# Shaping a nanobody against an NTF2 domain protein

Our target is a nuclear transport factor 2 domain-containing protein from Cyanobacteriota.

Here is its sequence: MSAVQSKESIDIQGINEPRIQQYFQSLNGSDYEKTASLFAESGVMHPPFESGITGRDAILSYLHKEAIDIKAYPREAISRILEDNQTQIKVAGKVETPWFGVNVSWLFTLNENLQILDVKIKLLASPQELLSLRK

And here is our starting nanobody: EVQLVESGGGLVQPGGSLRLSCAASGFTLNTYFMAWYRQAPGKGRELVAGIFHNGYILYADSVKGRFTISRDNAKNTLYLQMNSLRPEDTAVYYCAAFGRDPDTRKPEQHWGQGTLVTVSS

Structure prediction before any mutation:
């Protein structure tokens, strides 16, 4: 892996999962159709302020309304395989909003075809919580 | 019209306590991200504590364990209980509300006038 981010990818220390990189790249590029397409048809997004949003069309509408002017900067992640051949990936990083920057974790669950079944987004108080030596 | 009015600042000795209040009008405060920021002389504003509409709470590391943010939805009032105060907590404290315009979805922010907290012997 090069020490410098390539022009089309986001370098997340601890994993090299293209689906997760594509999520952040498309989100930051405001390509919300691509972002929504990464979900399974009945996939769920759980934003920190709202109940779960189910399905690609609903997620697309949400992103067009709520993701404007928000940029995500994932830094590091860990992954594990769950019993049903699903992959869980916890990503830690930062989000810049028009009002403030915040530390964030994303908990992705991917199916066997690497589509996003579920992503839970939580805001954290400090960079130390993102580095996850605190439980 | 949205208005935020802080009160409760003052002079206190190190180790002392103060409780800040922020009376909100023009909106129901549990529909916004409500926060306390502070600005020390010669410094930028920094987030101290925030509470989201769903009750999730954030604290800056420098105040965690000493400060407690809370809200009273019946009084539409945000609070900051500040304990074990240190000279470095000296600042103007601002109440803020963050959300989006319901029609345009553009981000909006509303700020109070600030209340001065001085921690000094």

The site on the target includes a largely polar stretch, H64 through I70, with charges at K65, E66 and D69. It also offers hydrophobic residues: F49, P98, W99, F100, V102 and L123.

All the structures and outcomes here are predictions, with no experiment behind them. We number each chain sequentially, without an antibody scheme, and compare each design with the best so far, which we call the parent.

## 1. F52→R

We begin in the binder's CDR2 with F52→R. The starting nanobody has no reliable placement on the target, so we cannot say what F52 touches. The design ranks worse. Its placement is also uncertain, leaving no contacts to explain why, and we keep F52.

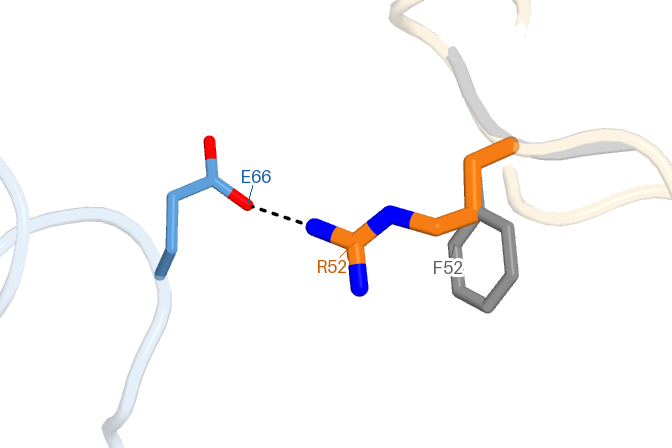
F52→R near target E66, with the old binder laid onto the new pose, the old side chain gray, the new one orange and the target blue. Dashes in these pictures mark polar contacts in a single prediction; a bond that most other predictions lack is treated as absent in the text.

## 2. F33→E + R105→K

Now F33→E + R105→K puts an acid in CDR1 and exchanges one positive residue for another in CDR3. Neither old residue has contacts we can trust. The pair is predicted to be harmful. The pose remains unresolved, as does the cause, and the parent stays.

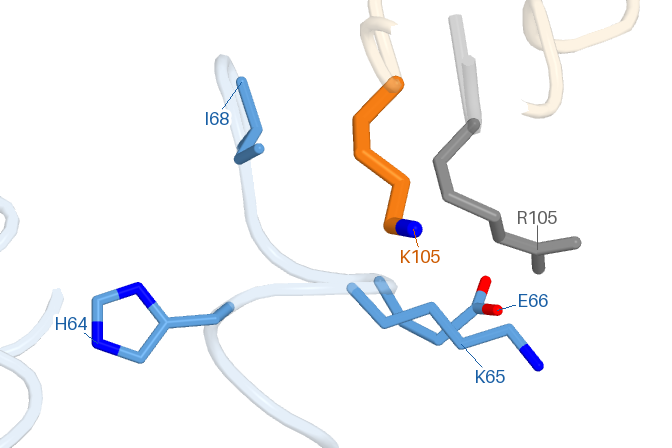
R105→K with target H64, K65, E66 and I68.

## 3. F33→I + R105→Y

Take the same positions, still without defined contacts, and try F33→I + R105→Y. This ranks better and becomes the parent.

A pose emerges, with binder I33 against target F100 and binder Y105 grazing target K65 and I68. Isoleucine plausibly suits that hydrophobic ring, but we cannot divide the credit between the mutations.

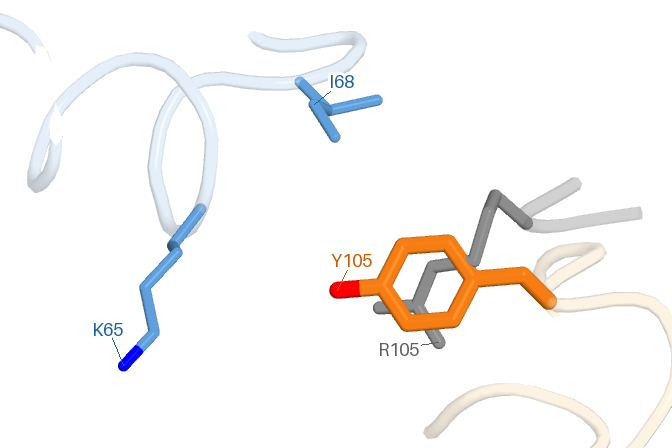
R105→Y with target K65 and I68, the old binder laid onto the new pose.

## 4. Y56→V

In CDR2, Y56→V replaces a ring that rests on target F49. The result ranks worse, so tyrosine stays. Valine loses F49 and only brushes target P48 and L123, probably because it is too short to cover this hydrophobic patch.

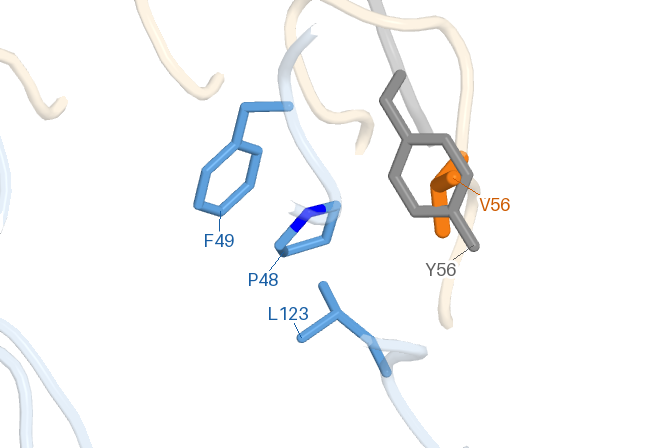
Y56→V with target P48, F49 and L123.

## 5. Y59→L

What about Y59→L, at a CDR2 position with no lasting target contact? It is predicted to be harmful, and we drop it. The nanobody can no longer be placed reliably. Direct contacts don't explain that, though the tyrosine may support the binder's own structure.

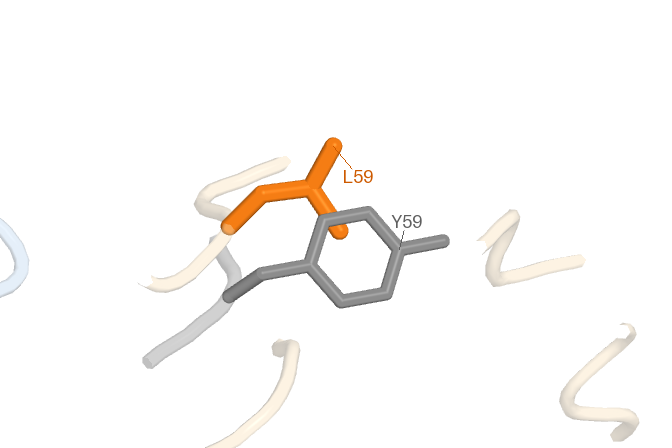
Y59→L, with no target residue close enough to be drawn.

## 6. R100→F

Next is R100→F in CDR3. The binder's arginine hydrogen-bonds to the backbone of target I68 and lies against I68 and W99. The design ranks far worse, and R100 stays.

The pose becomes uncertain. Phenylalanine offers hydrophobic surface, but its side chain cannot donate a hydrogen bond, which is likely part of the problem.

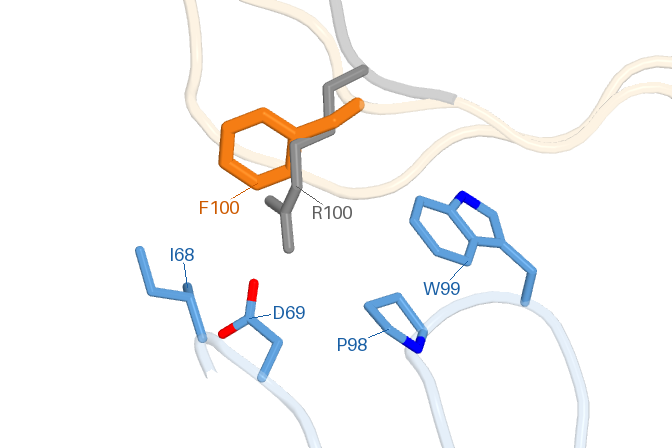
R100→F laid onto the parent's pose, with target I68, D69, P98 and W99.

## 7. P107→Y + E108→F

Further along CDR3 comes P107→Y + E108→F. The proline sits against target P98 and W99, while the glutamate's backbone hydrogen-bonds to W99. Together the mutations are predicted to be very harmful, so neither is kept.

No dependable pose remains. The bulky rings may crowd the interface, or the loop may need proline's rigidity.

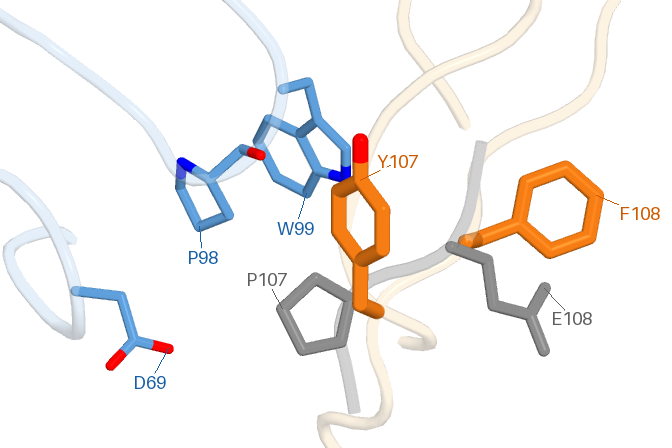
P107→Y + E108→F laid onto the parent's pose, with target D69, P98 and W99.

## 8. F98→L

With F98→L, we change a CDR3 residue that contacts target W99 and F100. This design ranks far better, and it is our new parent.

Leucine keeps both partners, and contacts appear elsewhere. The binder's framework Y37 hydrogen-bonds to the backbone of target W99, and binder L47 and L58 meet target F100. A reasonable reading is that the smaller side chain lets the surrounding surface settle closer to the target's rings.

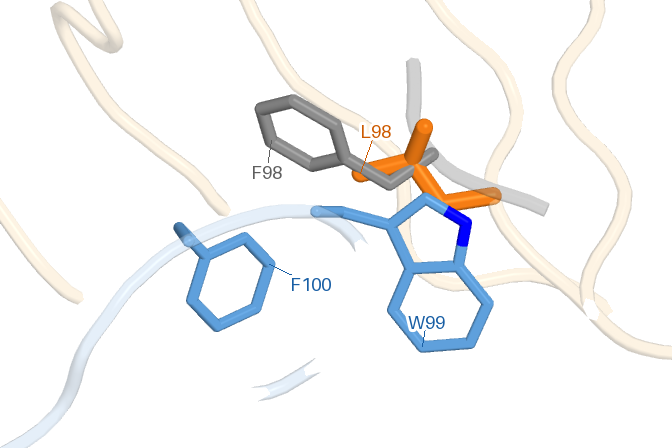
F98→L with target W99 and F100.

## 9. R100→G + Q109→Y

Consider R100→G + Q109→Y. In this parent, binder R100 touches target E66 and I68, hydrogen-bonds to their backbones and forms a salt bridge with E66. Binder Q109 just skims target W99. The pair ranks far worse and is set aside.

We lose any clear placement. Glycine removes the arginine's polar interactions and loosens the loop, a likely cause, though the tyrosine may contribute.

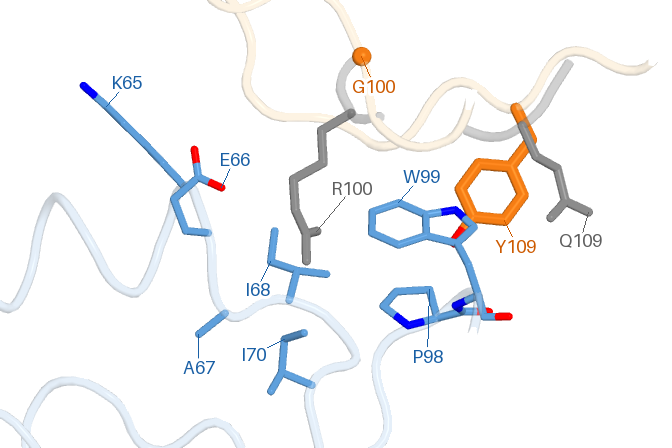
R100→G + Q109→Y laid onto the parent's pose, with target K65, E66, A67, I68, I70, P98 and W99.

## 10. Y105→Q + P107→I

Here we have Y105→Q + P107→I. The tyrosine leans on target K65, and the proline on D69, P98 and W99. The combination is predicted to be very harmful, so the parent stands.

The pose shifts. Binder Q105 meets target I68, I107 keeps P98 and W99 but not D69, and binder R100 loses its packing and backbone hydrogen bond with E66. Either mutation could be displacing CDR3.

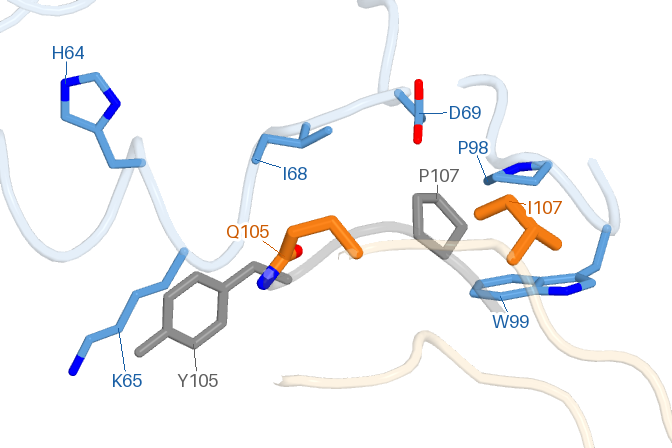
Y105→Q + P107→I with target H64, K65, I68, D69, P98 and W99.

## 11. Y105→W

On its own, Y105→W enlarges the ring lying against target K65. It ranks far worse, and we keep tyrosine.

Tryptophan still reaches K65, but binder R100 no longer rests against target E66. Perhaps the larger ring disturbs the loop's fit. Notice that a mutation can preserve its own contact while costing another residue one.

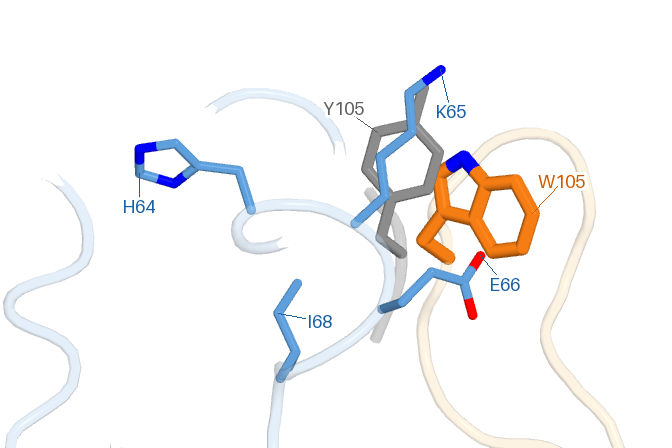
Y105→W with target H64, K65, E66 and I68.

## 12. Y56→M + Y105→Q

In Y56→M + Y105→Q, flexible chains replace the rings touching target F49 and L123 from CDR2, and K65 from CDR3. This is predicted to be very harmful and is not carried forward.

Methionine retains L123 but loses F49, while glutamine makes only glancing contact with K65 and I68. Thinner packing at either position could account for the result.

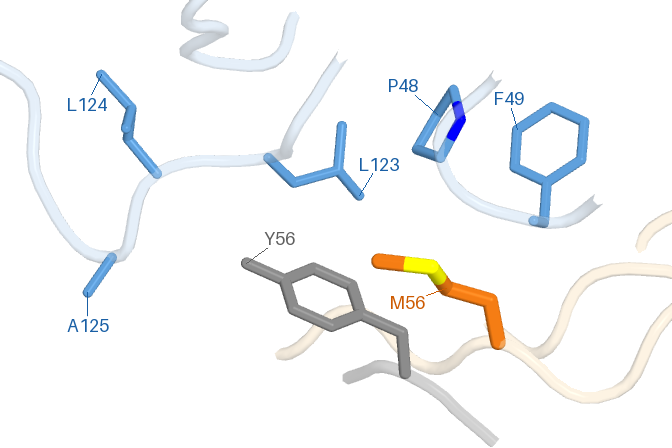
Y56→M with target P48, F49, L123, L124 and A125.

## 13. N54→V + P107→K

Now for N54→V + P107→K. The CDR2 asparagine contacts target F49, and the proline sits on D69, P98 and W99. Against the parent it ranks far worse, so we discard both.

The placement becomes unreliable. Every replacement of P107 so far has fared badly, which suggests that proline shapes the loop, but each came with another mutation.

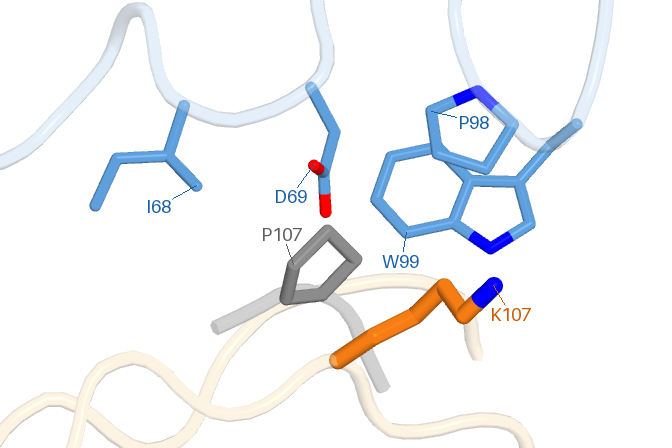
P107→K with target I68, D69, P98 and W99.

## 14. I57→P + Q109→E

Our next pair is I57→P + Q109→E. Binder I57 in CDR2 has no persistent target contact, and Q109 only grazes target W99. The pair is predicted to be helpful, and both enter the parent.

E109 now lies against W99, while P57 still has no steady partner. There are losses too: binder I33 leaves W99, R100 stops packing against I68, and E108 loses its backbone hydrogen bond to W99. Closer contact at 109 or a stiffer CDR2 might compensate, but the contacts alone don't explain the gain.

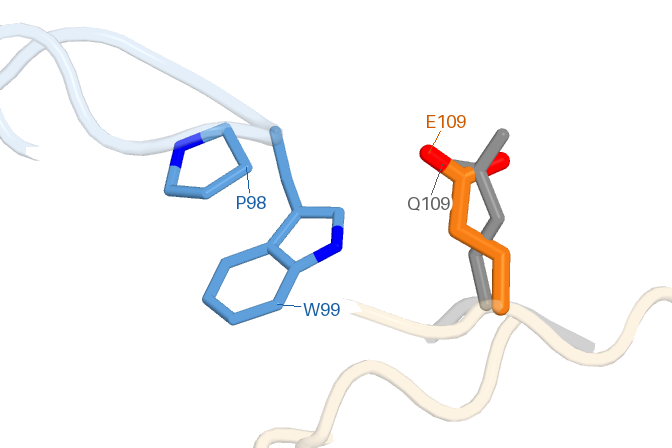
Q109→E with target P98 and W99.

## 15. I33→Y + Y56→W

With I33→Y + Y56→W, both side chains grow. The isoleucine touches target F100, and the tyrosine F49 and L123. The design ranks far worse, leaving the parent in place.

W56 keeps the same partners, but Y33 makes no lasting contact, and binder L98 also loses target F100. That hints at disruption around position 33, although we cannot clear the tryptophan.

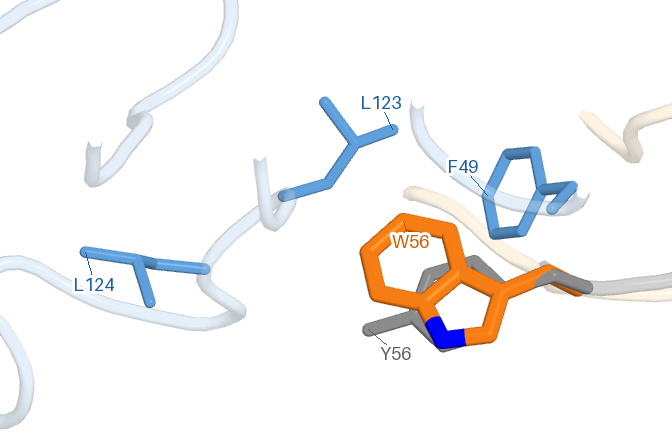
Y56→W with target F49, L123 and L124.

## 16. L98→Y

L98→Y puts a ring back where the binder meets target W99 and F100. It is predicted to be very harmful, and leucine stays.

No trustworthy pose remains. Since phenylalanine also ranks far worse than leucine here, the likely issue is aromatic bulk, possibly compounded by burying a hydroxyl.

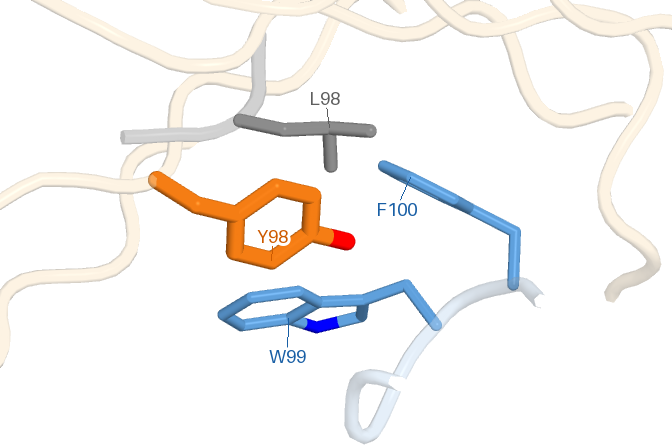
L98→Y with target W99 and F100.

## What this target wants

The best overall is design 14, carrying F33→I + I57→P + F98→L + R105→Y + Q109→E. It ranks far better than the start, and its interface is confidently predicted.

Here is its sequence: EVQLVESGGGLVQPGGSLRLSCAASGFTLNTYIMAWYRQAPGKGRELVAGIFHNGYPLYADSVKGRFTISRDNAKNTLYLQMNSLRPEDTAVYYCAALGRDPDTYKPEEHWGQGTLVTVSS

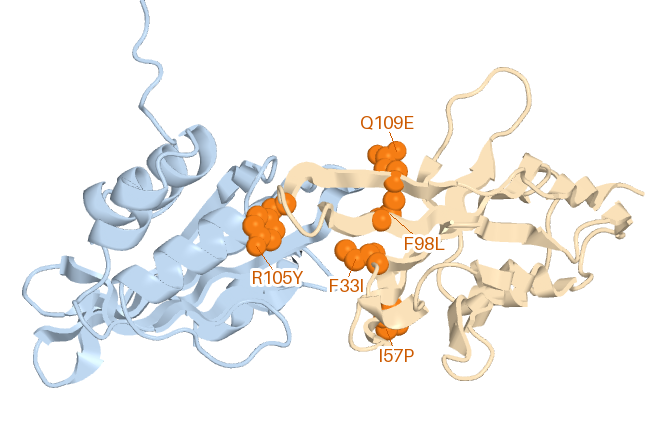
The whole final complex, with the target pale blue, the binder pale orange and side chains that differ from the start as orange spheres.

The predictions favor a close hydrophobic fit around target W99 and F100. Binder I33, L47, F52, L58 and L98 gather around F100. L98, P107 and E109 meet W99, while Y37 hydrogen-bonds to its backbone. The clearest preference is for leucine over phenylalanine or tyrosine at binder position 98. Support for I33, P57, P107 and E109 comes only from paired mutations.

At target F49 and L123, the favored design presents the rings of F52 and Y56, with N54 also touching F49. Along the polar stretch, the predictions favor arginine at binder position 100, hydrogen-bonding to the backbones of target E66 and I68, and tyrosine at 105, against K65.

For better predicted binding, then, avoid rings at binder position 98, tryptophan at 105, a short side chain at 56 and the loss of R100. Be cautious about replacing P107, or even Y59, which has no steady target contact. Although this site is rich in aromatic residues, the predictions favor side chains that fit around them over simply adding larger rings.